The starting design was an antibody Fv that sat across strands and neighbouring loops of its target, a sequence from methionine–tRNA ligase.

Target sequence: MMDNITFEDFQKMDLRVAEIISCEDVEGADKLYKLTIDVGEVRTIVAGIKQFYKKEALVGKKIVVVANLEPRKIRGIMSHGMLLAASNDSHTSVVLLTLDKDIASGSRIS

Starting design: VH: EVQLQQSGPELVKPGASVKMSCKASGYTFTYLKMHWVKQKPGQGLEWIGYIDPKNGNTKYNEKFKGKATLTSDKSSSTAYMELSSLTSEDSAVYYCARANSEDYWGQGTLVTVSA VL: DIVMTQSPATLSVTPGDRVSLSCRASQSIEVLVHWYRQKSHESPRLLIKYLKIRHSGIPSRFSGSGSGSDFTLSINSVEPEDVGVYYCQNVESLPYTFGSGTKLEIK

All structures and binding outcomes here were predicted by a model, not measured. Numbering is sequential along each chain, and binder residues are labelled heavy or light.

Light Tyr50 lay against target Ile21, Asp38 and Val42 and hydrogen-bonded to the aspartate. Around it, light Leu32 met target Val42, light Ile53 covered target Ile21, Val59 and Gly60, and light Lys49 formed a salt bridge with target Glu19. Heavy Tyr31 rested on target Ser107 and Arg108, and heavy Ser101 on target Ser105. Like charges also came close: heavy Lys54 to target Arg16, and heavy Glu102 to target Asp102.

Heavy E102V, in CDR-H3, brought no real predicted change from the starting design, which remained the baseline. Valine removed the negative charge near target Asp102 but found no lasting contact itself, while heavy Asn100 came against target Gly40. The repulsion may have cost little to begin with.

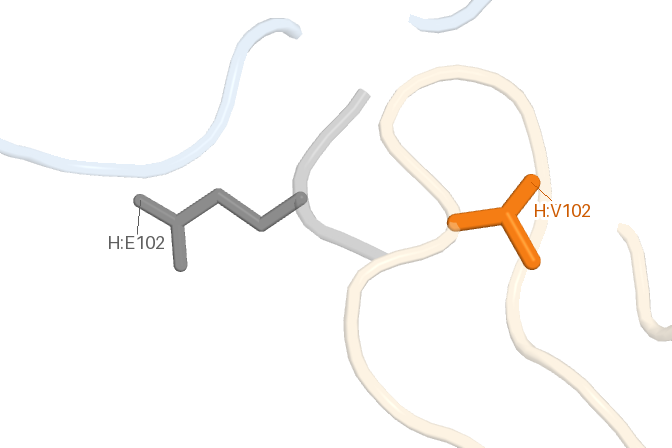
Heavy E102V is shown with the old binder laid onto the new pose, the old side chain gray and the new orange; target residues, blue in close-ups, are too distant to be drawn here. Only one of the repeated predictions is pictured each time, with dashes for its possible hydrogen bonds; the text goes by what most predictions agree on, which may be fewer bonds.

Per the model, heavy S101K probably impaired recognition of the target severely. The serine had fitted against target Ser105, and with lysine the binder could not be placed reliably. A long, charged side chain may have lacked room beside that loop.

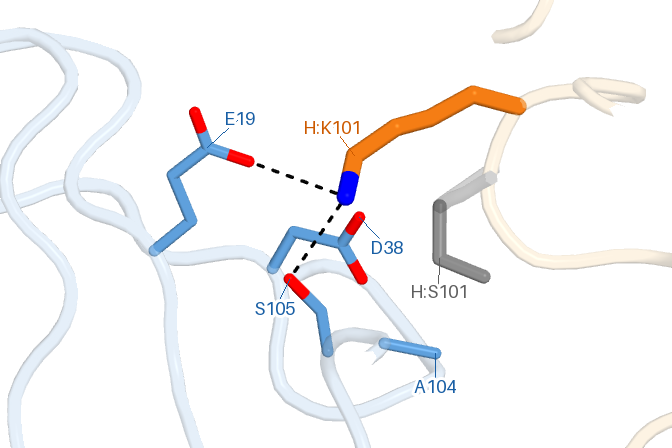
Heavy S101K is shown with target Glu19, Asp38, Ala104 and Ser105.

Heavy S101L greatly weakened predicted binding. The serine's contact with target Ser105 again gave way to an uncertain complex. Since leucine is uncharged, bulk or the missing hydroxyl seemed a likelier shared cause than charge.

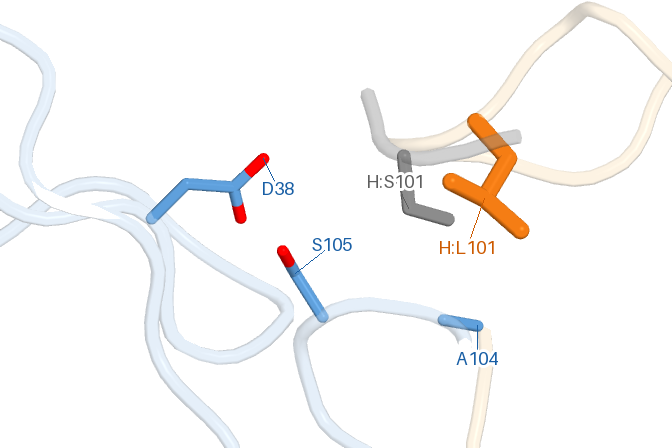
Heavy S101L appears beside target Asp38, Ala104 and Ser105.

Light K52Q, in CDR-L2, probably made no real difference to modelled affinity. Lysine had only grazed target Val59, whereas the neutral glutamine settled against it. The closer contact brought no evident benefit, and the edit was not kept.

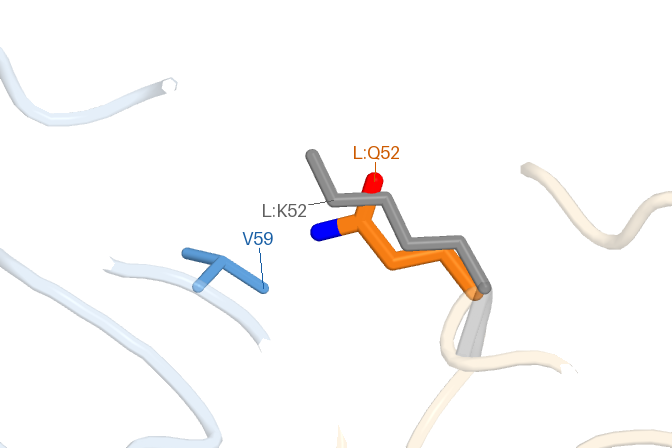
Light K52Q is drawn with target Val59.

Light Y50T was a large predicted setback. Tyrosine had spanned target Ile21, Asp38 and Val42; with threonine, the model found no dependable arrangement. Threonine also has a hydroxyl, but was presumably too short to cover the hydrophobic strand residues or reach the aspartate.

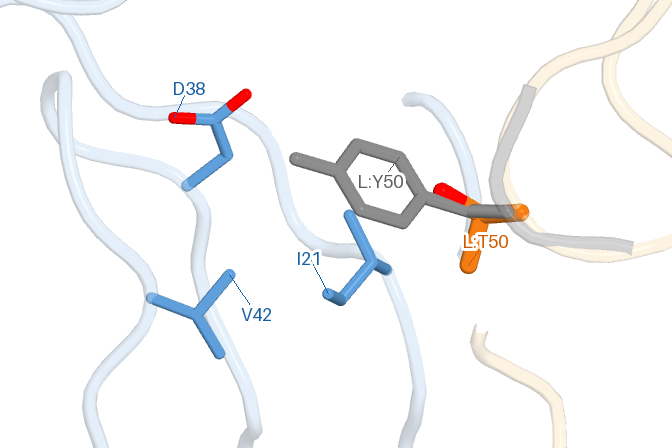
Light Y50T is laid onto the earlier design's pose, with target Ile21, Asp38 and Val42.

Judged against the baseline, the heavy Y31K variant's computed hold on the target was far looser. This CDR-H1 position lost the ring that had rested on target Ser107 and Arg108, and the binder's placement became uncertain. Lysine's positive charge was plausibly repelled by target Arg16 and Arg108.

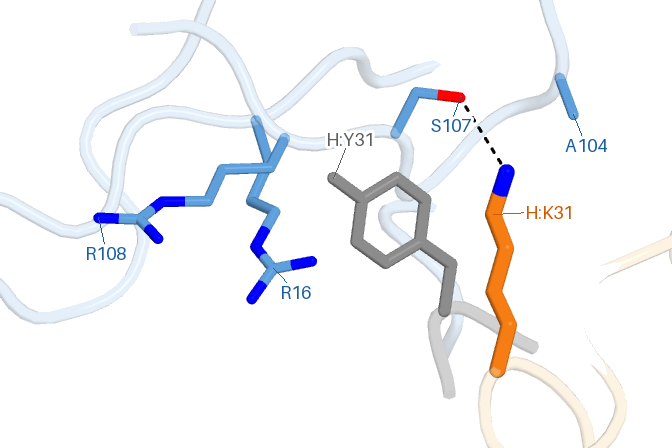
Heavy Y31K is shown among target Arg16, Ala104, Ser107 and Arg108.

Heavy Y31F came out about level with the baseline in the prediction and was not carried forward. Phenylalanine lay against target Ser107 and Arg108 as tyrosine had, suggesting that the hydroxyl added little.

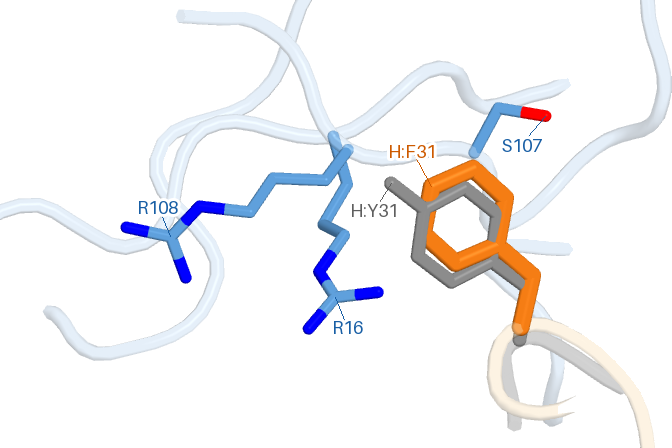
Heavy Y31F appears with target Arg16, Ser107 and Arg108.

According to the model, the framework edit light K49N probably impaired recognition. The salt bridge to target Glu19 became a hydrogen bond, and light Ile53 lost contact with target Ile21. A short, neutral amide seemed an incomplete substitute for a positive charge facing the glutamate.

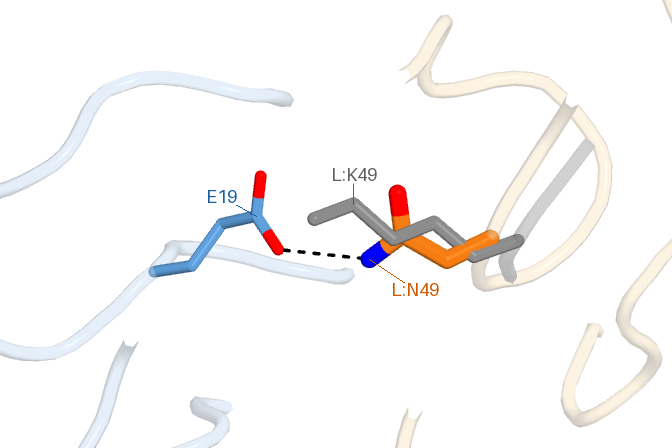
Light K49N is drawn with target Glu19.

Light L51M left predicted binding as it was, and the baseline stood. Neither leucine nor methionine touched the target consistently, so this exchange of hydrophobic side chains apparently mattered little to the interface.

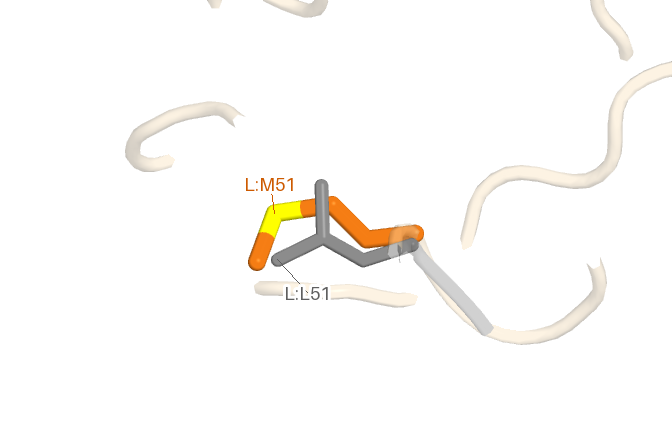
Light L51M is shown with no target residue near enough to draw.

Light Y50G probably meant a large loss in modelled affinity. Glycine removed both the ring that had covered target Ile21 and Val42 and the hydroxyl available to target Asp38, and no trustworthy complex emerged. Together with the threonine variant, this suggested that the position needed tyrosine's reach, although neither separated the packing from the hydrogen bond.

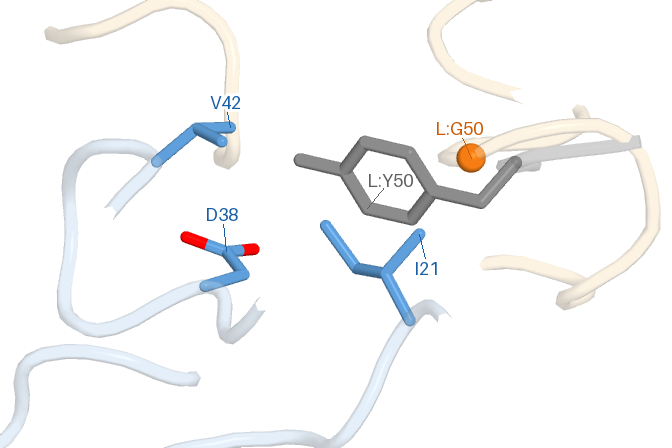
Light Y50G appears with target Ile21, Asp38 and Val42.

Light I53Y amounted to a major setback in the prediction. Isoleucine had fitted against target Ile21, Val59 and Gly60, but tyrosine left the binding geometry unresolved. Packing against a glycine brings a side chain close to the backbone, which may have left no space for a longer, rigid ring.

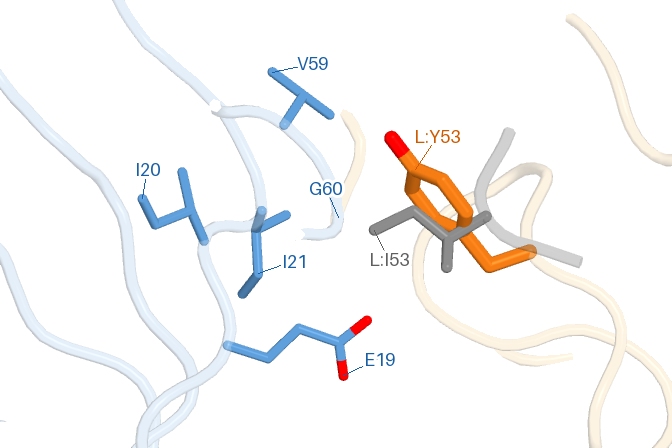
Light I53Y is shown with target Glu19, Ile20, Ile21, Val59 and Gly60.

With light L32S, in CDR-L1, the predicted hold was much looser than the baseline's. Leucine had supplied a hydrophobic contact with target Val42, and the serine variant could not be positioned with confidence. A small, polar side chain probably left that nonpolar surface uncovered.

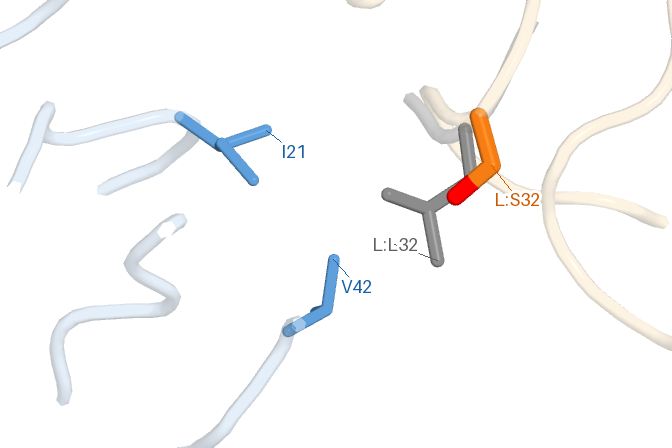
Light L32S is drawn beside target Ile21 and Val42.

Light Y96H, in CDR-L3, was a predicted improvement and became the new baseline. Neither tyrosine nor histidine made a persistent contact with the target, so the contacts did not explain the gain.

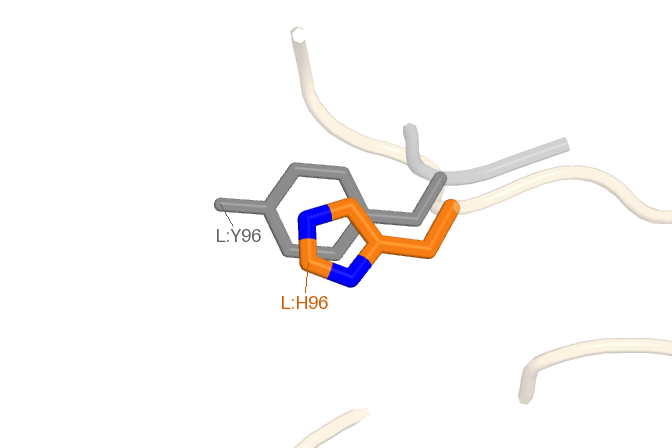
Light Y96H is shown with no target residue within drawing distance.

On that baseline, the model indicated that heavy S101R probably impaired recognition badly. The serine now only brushed target Asp38, yet arginine left the binder without a reliable placement. Lysine, leucine and arginine had all fared alike, consistent with a tight space where even a lightly contacting residue needed to stay small.

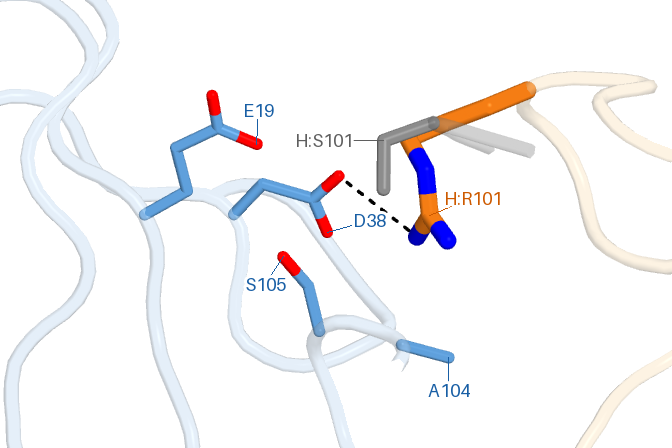
Heavy S101R appears among target Glu19, Asp38, Ala104 and Ser105.

Heavy Y31D strengthened predicted binding and joined light Y96H in the baseline. Where tyrosine had simply rested on target Ser107 and Arg108, aspartate kept the serine contact, formed a salt bridge with target Arg16 and hydrogen-bonded to the backbone of target Arg108. The gain came even though light Leu32 eased away from target Val42 and light Ile53 from target Ile21. Charge complementarity offered a reading of the whole series here: neutral rings were tolerated, a positive side chain was strongly disfavoured, and a negative one was preferred.

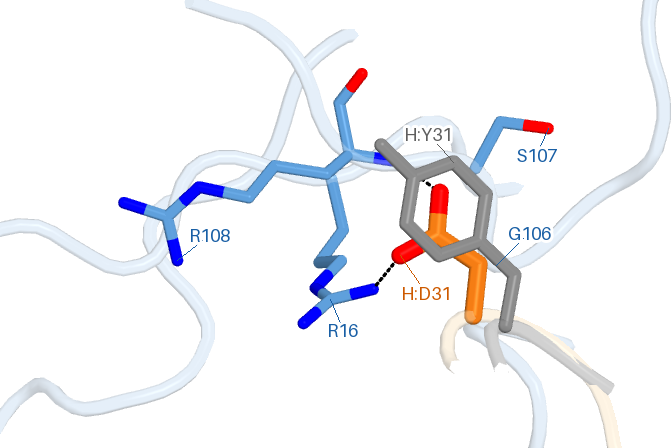
Heavy Y31D is shown with target Arg16, Gly106, Ser107 and Arg108.

Light L32F probably brought a gain in computed affinity, and it was kept. Leucine had been only skimming target Val42 in the baseline, whereas phenylalanine lay against both target Ile21 and Val42. Light Ser56 also gained a contact with target Asp102. Set beside the serine variant, this suggested that the position benefited from a hydrophobic side chain broad enough to cover the patch.

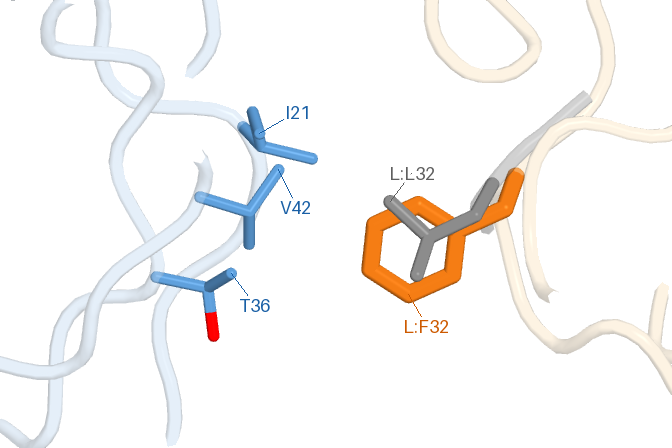
Light L32F is drawn with target Ile21, Thr36 and Val42.

The best design overall was heavy Y31D + light L32F + light Y96H, predicted to bind far better than the start and modelled with a confident interface.

Final design: VH: EVQLQQSGPELVKPGASVKMSCKASGYTFTDLKMHWVKQKPGQGLEWIGYIDPKNGNTKYNEKFKGKATLTSDKSSSTAYMELSSLTSEDSAVYYCARANSEDYWGQGTLVTVSA VL: DIVMTQSPATLSVTPGDRVSLSCRASQSIEVFVHWYRQKSHESPRLLIKYLKIRHSGIPSRFSGSGSGSDFTLSINSVEPEDVGVYYCQNVESLPHTFGSGTKLEIK

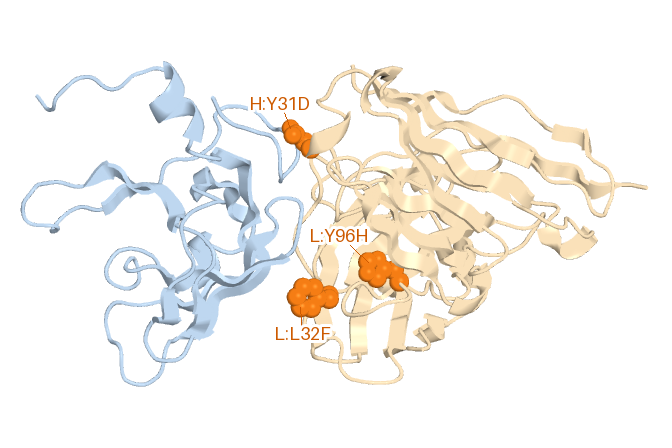
The whole final complex is shown with the target pale blue, the binder pale orange and the side chains that differ from the start as orange spheres.

The predictions favoured a binder that covered the target's hydrophobic strand surface and paired with the charges around it. On the light chain, that meant an aromatic Phe32 over target Ile21 and Val42, Tyr50 against target Ile21 and hydrogen-bonded to target Asp38, a compact hydrophobic Ile53 at target Val59 and Gly60, and a positive Lys49 opposite target Glu19. On the heavy chain, it meant an acidic Asp31 engaging target Arg16 and the backbone of target Arg108, with a small serine retained at position 101. Light His96 was preferred for reasons that remained unclear. Further contacts, never tested by direct edits, ran from heavy Leu32 to target Ala104 and Gly106, heavy Asn100 to target Gly40, and light Ser56 to target Asp102.

The predictions argued against bulk at heavy 101, a positive charge at heavy 31, a large ring at light 53, small side chains at light 32 or 50, and giving up the salt bridge at light 49.